# Nanobody replacements against a RelE/ParE family toxin

The target is a type II toxin-antitoxin system RelE/ParE family toxin.

Target sequence: MSWAWEYAFGAEEAARTAPTAFLTEVERKAAELVRAAEAQYLQGRSHVGGDPKGGDITVPGGMFTYRIVVRAERVYVVQITHLGF

Starting nanobody, numbered sequentially rather than by an antibody scheme: EVQLVESGGGLVQPGGSLRLSCAASGFTDDYILDSWVRQAPGKGLEWVAVILPRSGSTDYVDSVKGRFTISRDNAKKSLYLQMNSLRAEDTAVYYCARVPNGVNVVNGPSFVRGQGTLVTVSS

The two are predicted to dock like this:
Amino acid sequence: MSWAWEYAFGAEEAARTAPTAFLTEVERKAAELVRAAEAQYLQGRSHVGGDPKGGDITVPGGMFTYRIVVRAERVYVVQITHLGF
Amino acid sequence: EVQLVESGGGLVQPGGSLRLSCAASGFTDDYILDSWVRQAPGKGLEWVAVILPRSGSTDYVDSVKGRFTISRDNAKKSLYLQMNSLRAEDTAVYYCARVPNGVNVVNGPSFVRGQGTLVTVSS
């Protein structure tokens, strides 16, 4: 298995209609989060039980909400907010 | 019933300052973003400032960076916008707005907002 990211919980449908420039920034940052999570959890092998991290993060054009599920080796983008009109 | 009420708007000269307030009632804690948006006469809505409730991280539209500051008082569940060095182009109706958890905002307004408070910057 290898670390990856994906849209989830309705964000995948929203992403189909969101502006391309905004999505580019979301996806770039999601990939960075994958790299960071891989470095943090793969090297340690030890992890505290229970589900780990998530958060909200700004990118050019808006923000998104994510969750990190270590057992799945995934970063899920679960909500996107485009700050453009 | 959920309501947001903006206050603190008024008439001010260029270079002046105003502080806007937003009071919330009937709302749950199930939201992911607090913000101020504005609508200038004859224009569309524009996001002005955002604050993420959990981290306290903030961001601003470029035209107000260095002049406006968004803040929260968690105890009072109040949102504020300090506006300094006001310019004529800041004239607008200002709204506080929230994005609920689970609601994607990608095309047009999918957020909760009040009725707004008018800010007029004129000599």

The structures and binding effects described here, however plausible, are computed predictions, not measurements.

## Leu52 to Ile, Val105 to Ile, Gly108 to Ile

What do three isoleucines, one in the binder's CDR2 loop and two in CDR3, do?

Result: Predicted affinity is lower than for the starting design, which remains the reference, the best design so far. There, Leu52 rests against target Asp56 and Met63, Val105 pairs its backbone with target Ile80 and His82, and Gly108 grazes target Phe85. The variant cannot be placed reliably, so no particular contact explains the loss.

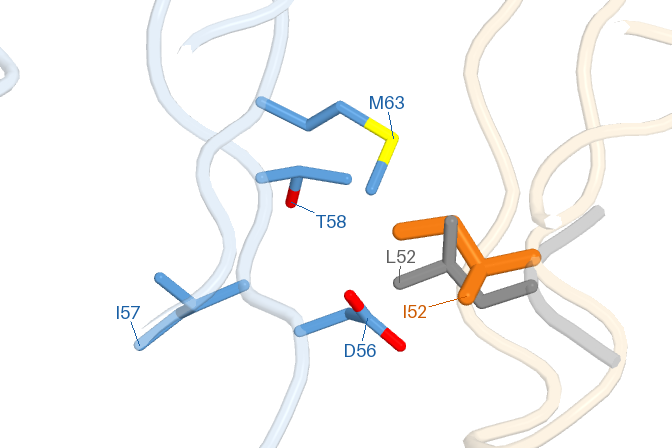
Leu52 to Ile near target Asp56, Ile57, Thr58 and Met63, with the old side chain gray, the new orange and target residues blue. Dashes in these pictures mark polar contacts in a single prediction; only those that persist from model to model count as bonds in the text.

## Ser57 to Gln

Does a longer polar side chain in CDR2 matter?

Result: The variant scores about level with the reference and is not kept. Serine has no lasting contact, whereas glutamine hydrogen bonds to target Thr58. Binder Val106 meanwhile loses its packing against target Ile80, which may offset the new bond.

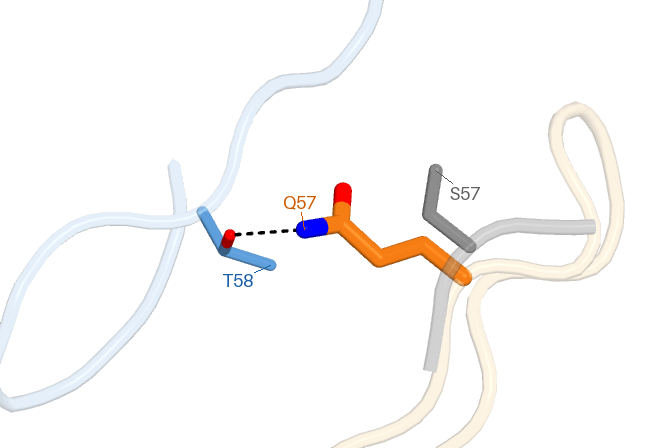
Ser57 to Gln beside target Thr58.

## Pro53 to Arg, Asn104 to Thr, Val105 to Tyr, Asn107 to Ser

How does one CDR2 replacement fare alongside three in CDR3?

Result: The modelled interface improves, and this variant becomes the reference. Asn104 hydrogen bonds to the backbone of target Ile80; Thr104 instead pairs backbones with target His82, still touching target Ala14. Tyr105 gives up valine's backbone bonds and lies against target His82 and Gly84. Ser107 loses asparagine's bond to target Thr17, and position 53 has no steady contact either way.

CDR3 thus pairs further along the target's strand, perhaps finding a better fit, though no single replacement can take the credit.

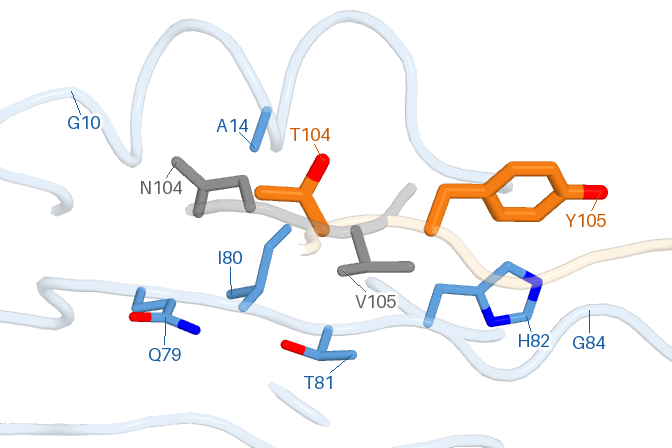
Asn104 to Thr and Val105 to Tyr with target Ala14, Ile80, His82 and Gly84.

## Leu52 to Lys, Tyr105 to Thr, Val106 to Ile, Phe111 to Leu

What follows from adding a charge, enlarging a valine and removing two aromatic rings?

Result: The variant is inferior by the score, and its placement is uncertain. In the reference, Leu52 touches target Asp56, Ile57, Thr58 and Met63, while Val106 pairs backbones with target His82 and Gly84. A charge beside hydrophobic residues or the loss of Tyr105's packing could be costly, but the effects cannot be separated.

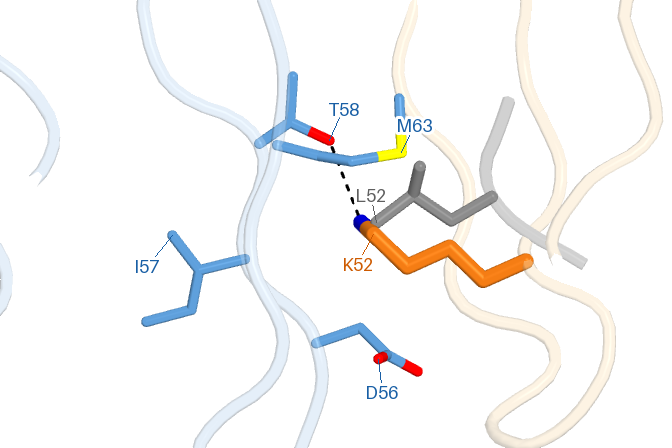
Leu52 to Lys among target Asp56, Ile57, Thr58 and Met63.

## Val99 to Asn

Does a polar amide suit the start of CDR3?

Result: Predicted affinity is far lower. Val99 only brushes target Thr81 and Leu83, yet the asparagine variant has no dependable binding geometry. Such light contacts hardly explain the drop; valine may instead support the shape of the loop.

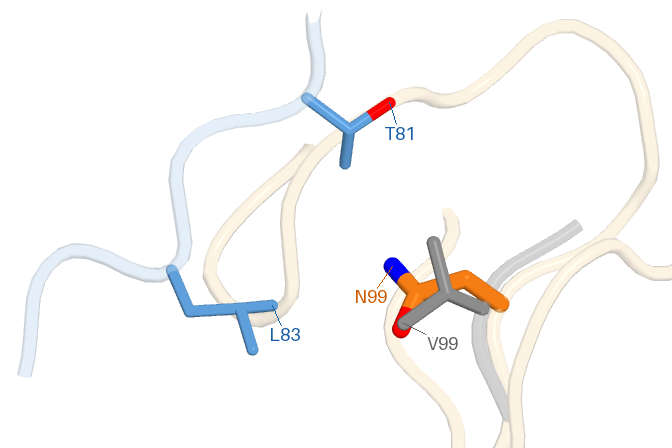
Val99 to Asn, overlaid on the reference pose, near target Thr81 and Leu83.

## Asp29 to Phe, Ser57 to Gln, Pro109 to Gly

What happens when glutamine returns with replacements in CDR1 and CDR3?

Result: The modelled interaction gets stronger, and all three are carried forward. Where Ser57 only skims target Thr58, Gln57 packs against target Ile57 and Thr58 and hydrogen bonds to the latter's backbone. Binder positions 29 and 109 have no steady contact before or after. Glutamine's reach may help, but it was neutral alone in the starting design, so the altered background or its companions may matter too.

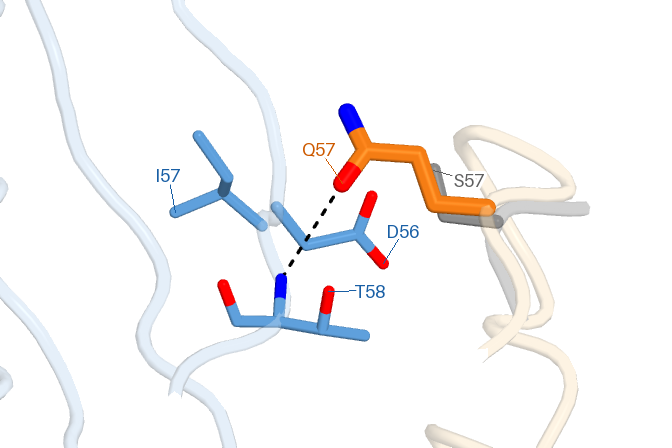
Ser57 to Gln alongside target Asp56, Ile57 and Thr58.

## Leu52 to Ala

What comes of trimming this CDR2 leucine to a methyl group?

Result: The variant scores above the reference and takes its place. Leucine presses against target Asp56, Ile57, Thr58 and Met63, a surface that alanine scarcely reaches. Binder Ser55 now packs against target Asp56, while binder Asp59 loses its packing with target Thr58. The smaller side chain may let CDR2 settle more comfortably along this strand.

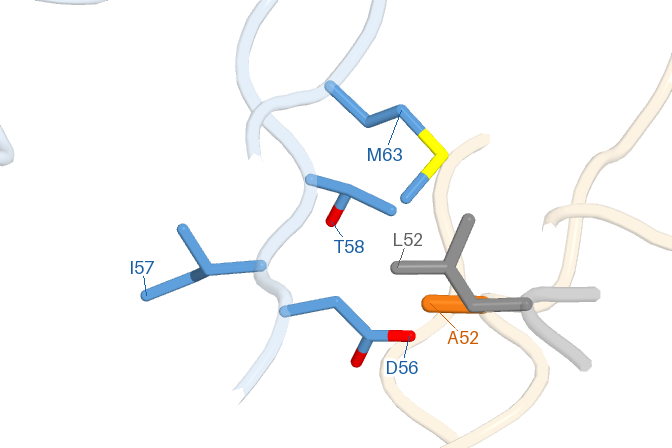
Leu52 to Ala facing target Asp56, Ile57, Thr58 and Met63.

## Ile32 to Leu

Does the position of a side-chain branch matter in CDR1?

Result: The modelled interface deteriorates sharply. Isoleucine contacts both Met63 and Thr81 of the target, whereas leucine keeps only the threonine. Because these isomers are similarly hydrophobic, shape is the likely cause: isoleucine seems to bridge two target strands in a way that leucine does not.

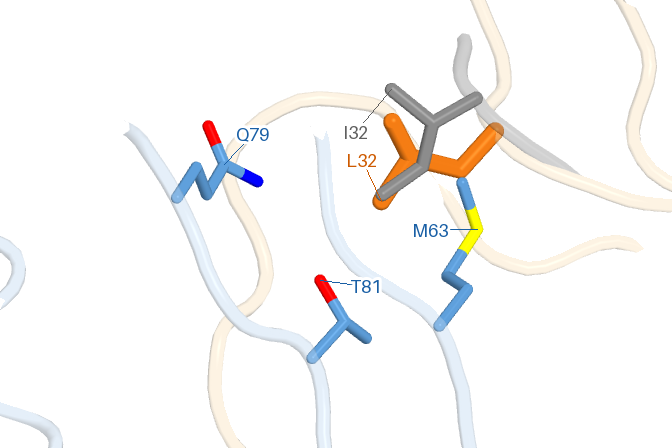
Ile32 to Leu with target Met63, Gln79 and Thr81.

## Gly108 to Glu

How does an acidic side chain fare at this CDR3 glycine?

Result: Predicted affinity is essentially unchanged, and glycine stays. Glu108 reaches target Phe85, where glycine has no steady contact, but binder Arg54 loses its packing against target Gly55 and Asp56. The changes may cancel.

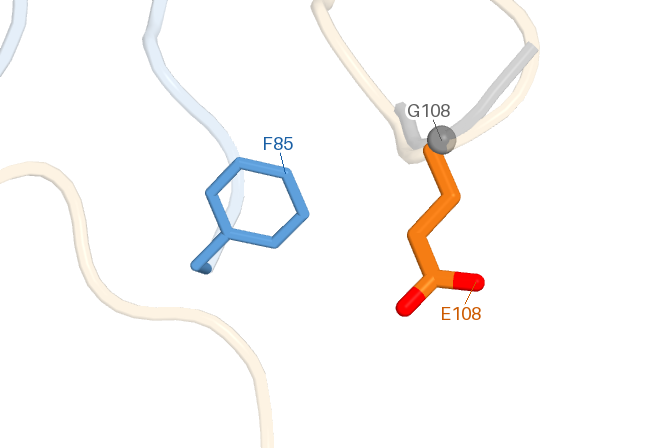
Gly108 to Glu next to target Phe85.

## Ala52 to Leu, Gln57 to Asn, Val103 to Gly

What if leucine is restored while two other residues shrink?

Result: The variant scores far below the reference. Leu52 regains its old contacts, but Asn57 loses glutamine's packing against target Ile57, and the backbone bond from binder position 103 moves from target Thr81 to Gln79. Binder Arg54 trades its packing and backbone bond with target Asp56 for a salt bridge. Leucine plausibly contributes to the loss, given alanine's earlier advantage.

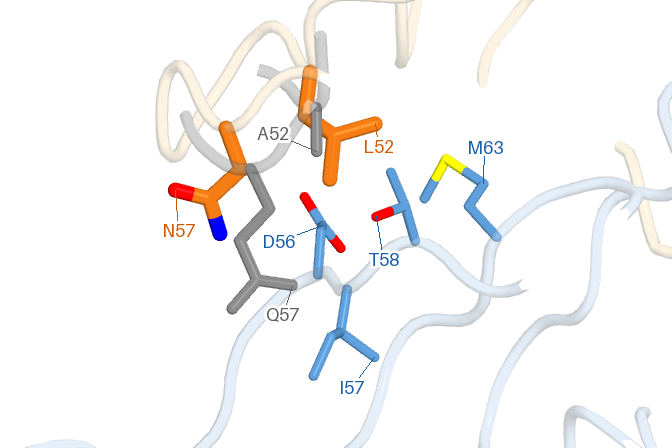
Ala52 to Leu and Gln57 to Asn near target Asp56, Ile57, Thr58 and Met63.

## Arg54 to Gly

What is the effect of removing this CDR2 side chain?

Result: The modelled interaction gets weaker. Arginine hydrogen bonds to the backbone of target Gly54, lies against target Gly55 and Asp56, and bonds to that aspartate through its own backbone. Glycine retains only a faint touch on the aspartate. Lost contact and a more flexible loop could both contribute.

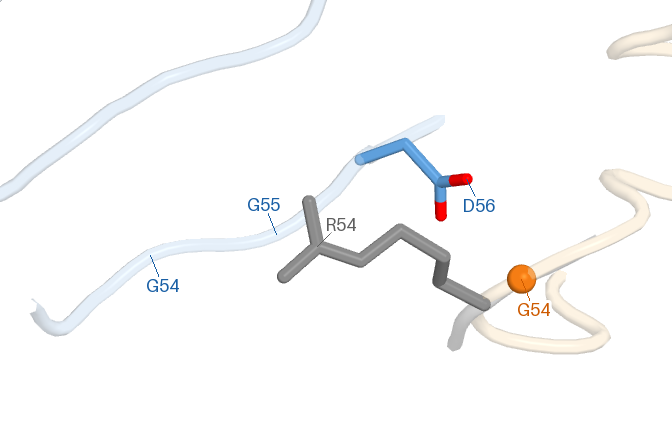
Arg54 to Gly beside target Gly54, Gly55 and Asp56.

## Arg54 to Thr, Gly102 to Phe, Tyr105 to Ile, Val106 to Leu

How does the binder respond to replacing four hydrogen-bonding residues?

Result: This variant is far inferior by the score, with no trustworthy pose. In the reference, Arg54 engages target Gly54 through Asp56, Gly102 bonds to target Gln79, and Tyr105 and Val106 hold target His82 and Gly84. Disturbing both loops together may be too much, though the individual costs are unknown.

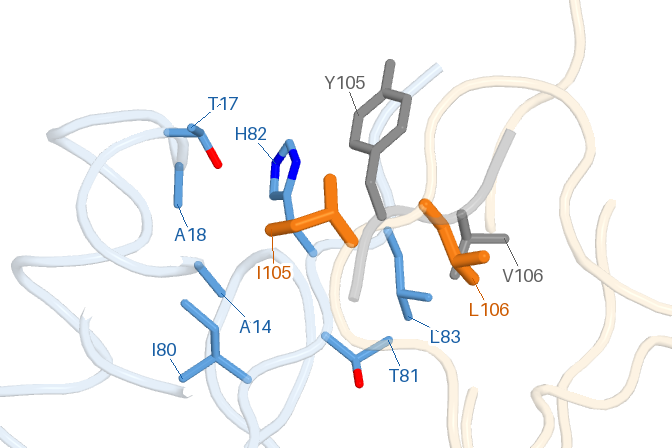
Val106 to Leu and Tyr105 to Ile with target Ala14, Thr17, Ala18 and Ile80 through Leu83.

## Gln57 to Lys, Asp59 to Gln, Asn101 to Pro, Val106 to Leu

What does a more positive CDR2 do alongside proline and leucine in CDR3?

Result: Predicted affinity is much lower. Leu106 still touches target Leu83 but lacks valine's backbone bonds to target His82 and Gly84. Lys57 contacts target Thr58 instead of Ile57, Gln59 reaches target Leu83, and Pro101 loses a light touch on target Gln79. Binder Ile32 and Arg54 also shed packing. The broken backbone pairing is one plausible cause.

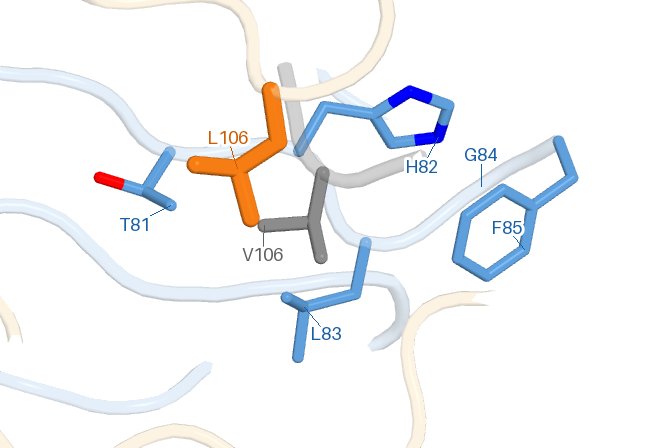
Val106 to Leu along target Thr81 through Phe85.

## Leu33 to Ser

Can a small polar residue stand in for this CDR1 leucine?

Result: The variant scores below the reference. Both side chains contact target Met63, but binder Arg54 loses its packing against target Gly55, and binder Val106 its backbone bond to target Gly84. Leucine's hydrophobic bulk may help position the other loops.

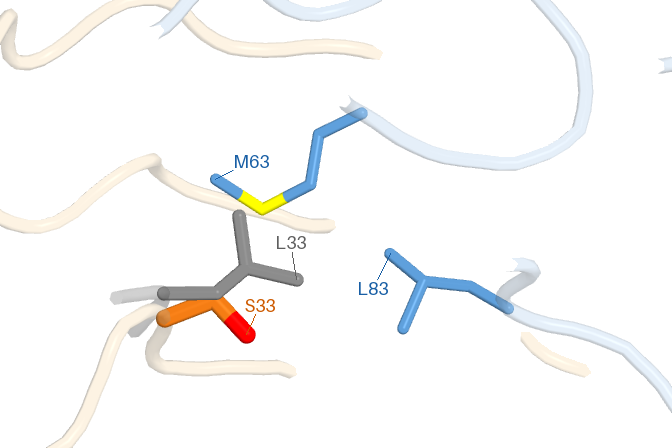
Leu33 to Ser near target Met63 and Leu83.

## Asp59 to Glu, Gly102 to Ala, Tyr105 to Asp, Ser107 to Thr

What happens when three residues grow slightly and tyrosine becomes an acid?

Result: The modelled interface deteriorates greatly, and the binder shifts position. Asp105 keeps none of tyrosine's contacts with target His82 and Gly84, Ala102 loses glycine's backbone bond to target Gln79, and Thr107 has no steady partner. Glu59 gains packing against target Thr58 and Val59, but binder Ile32 and Leu33 both leave target Met63. The losses across CDR1 and CDR3 probably outweigh the new contacts.

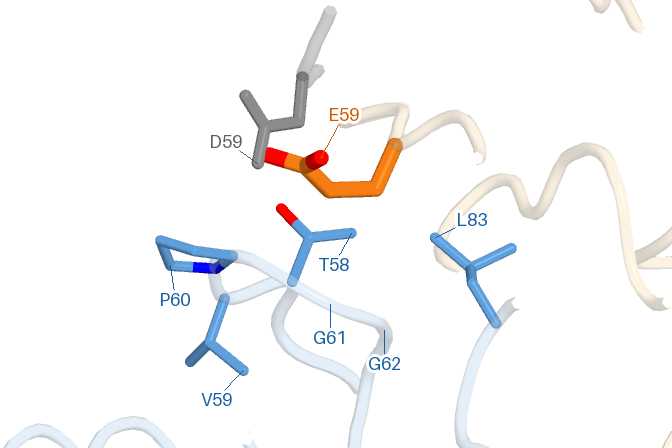
Asp59 to Glu with target Thr58 through Gly62 and Leu83.

## Gln57 to His

How does a ring compare with an amide at this CDR2 position?

Result: Predicted affinity is higher, making this the new reference. Histidine, like glutamine, lies against target Ile57. The gains appear elsewhere: the binder's framework Trp47 now meets target Pro60 and Gly61, and binder Val50 meets target Thr58. The flat, less flexible ring may seat this face of the nanobody more snugly.

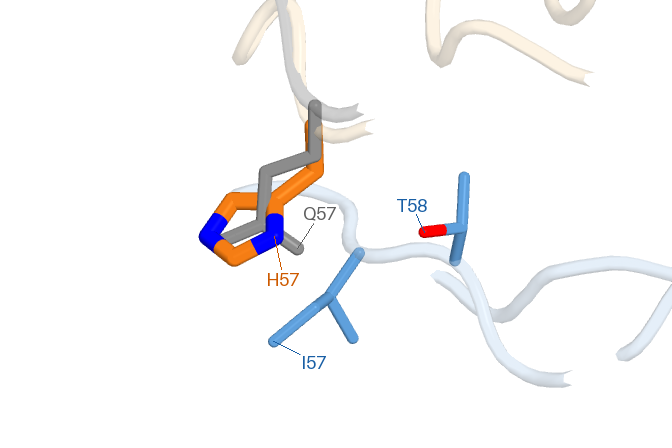
Gln57 to His beside target Ile57 and Thr58.

## Ile32 to Tyr, Ser55 to Arg, Asp59 to Ile, Thr104 to Val

What do two bulkier and two more hydrophobic side chains bring?

Result: The modelled interaction gets much weaker, and no reliable pose emerges. In the reference, Ile32 spans target Met63 and Thr81, Ser55 hydrogen bonds with target Asp56, Asp59 rests on target Val59 and Pro60, and Thr104 contacts target Ala14 and His82. Tyrosine and arginine could crowd closely fitted sites, but neither is tested alone.

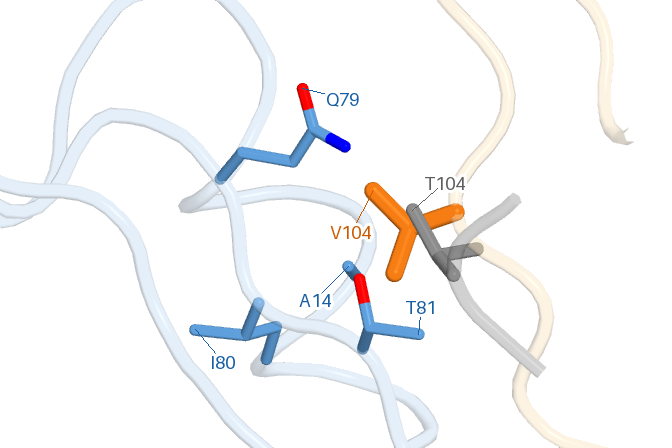
Thr104 to Val near target Ala14, Gln79, Ile80 and Thr81.

## Arg54 to Tyr, His57 to Ala, Val99 to Ala

How does a new aromatic residue combine with two alanines?

Result: By the score, the variant is markedly inferior. Tyr54 preserves arginine's contacts with target Asp56, Ala57 touches target Thr58 rather than Ile57, and Ala99 grazes only target Thr81. The binder moves, and although CDR3 gains backbone bonds to target Gln79, the Trp47 and Val50 contacts that arrived with histidine disappear. Either alanine might remove support for the reference's orientation.

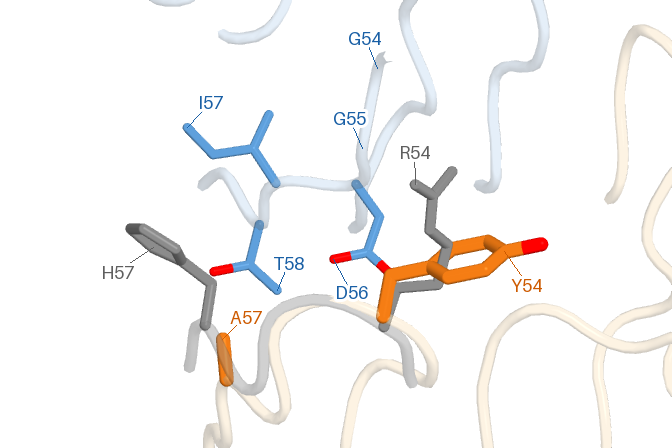
Arg54 to Tyr and His57 to Ala along target Gly54 through Thr58.

## Val99 to Leu

Does a larger hydrophobic residue suit the start of CDR3?

Result: The variant scores below the reference. Leucine packs against target Thr81 and Leu83, which valine only brushes, so the contacts do not explain the decline. With asparagine also unfavorable, valine's compact, branched shape may be what fits the loop's base.

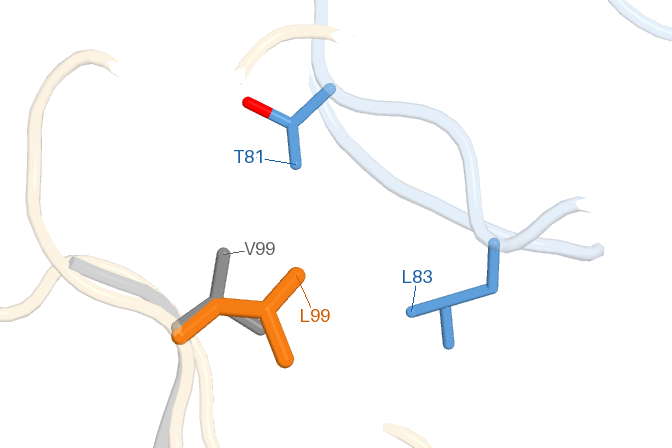
Val99 to Leu facing target Thr81 and Leu83.

## The final design and what this target wants

The best design is the Gln57 to His variant, with a predicted affinity far higher than the starting nanobody's and a confidently modelled interface. Relative to the start, it carries Asp29 to Phe, Leu52 to Ala, Pro53 to Arg, Ser57 to His, Asn104 to Thr, Val105 to Tyr, Asn107 to Ser and Pro109 to Gly.

Final sequence: EVQLVESGGGLVQPGGSLRLSCAASGFTFDYILDSWVRQAPGKGLEWVAVIARRSGHTDYVDSVKGRFTISRDNAKKSLYLQMNSLRAEDTAVYYCARVPNGVTYVSGGSFVRGQGTLVTVSS

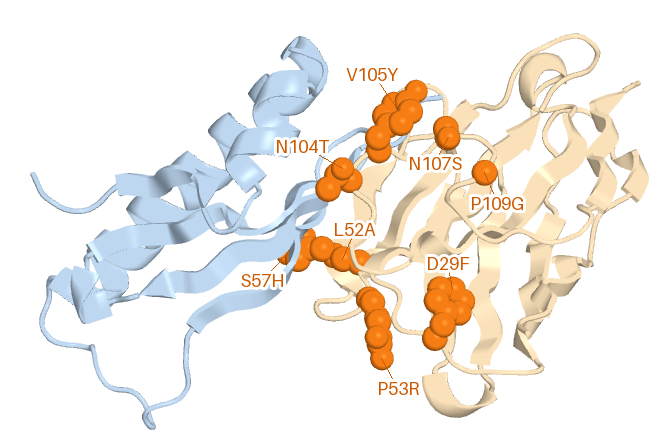
The whole final complex, with the target pale blue, the binder pale orange and side chains that differ from the start as orange spheres.

The predictions favor a binder that holds two target strands through hydrogen bonds. Along target Thr81 through Gly84, the backbones of binder Val103, Thr104 and Val106 supply the bonds, with aromatic Tyr105 packed alongside. Along target Asp56 through Thr58, single replacements favor a small alanine at binder position 52, arginine over glycine at 54 and histidine over glutamine at 57. The binder's small, polar Ser55 bonds to target Asp56.

Hydrophobic packing completes the modelled interface. Binder Ile32 and Leu33 cover target Met63, while binder Val37, Leu45, Trp47 and Phe111 gather around target Phe85. The binder's Phe29, Arg53, Ser107 and Gly109 arrived only in combinations, so their own value is unknown.

The predictions disfavor leucine at binder positions 32 and 52, serine at 33, and asparagine or leucine at 99. Combinations that replace Gly102, Tyr105 or Val106 also fare poorly. Overall, they favor side chains that fit while preserving backbone pairing, even when a larger residue would touch more of the target.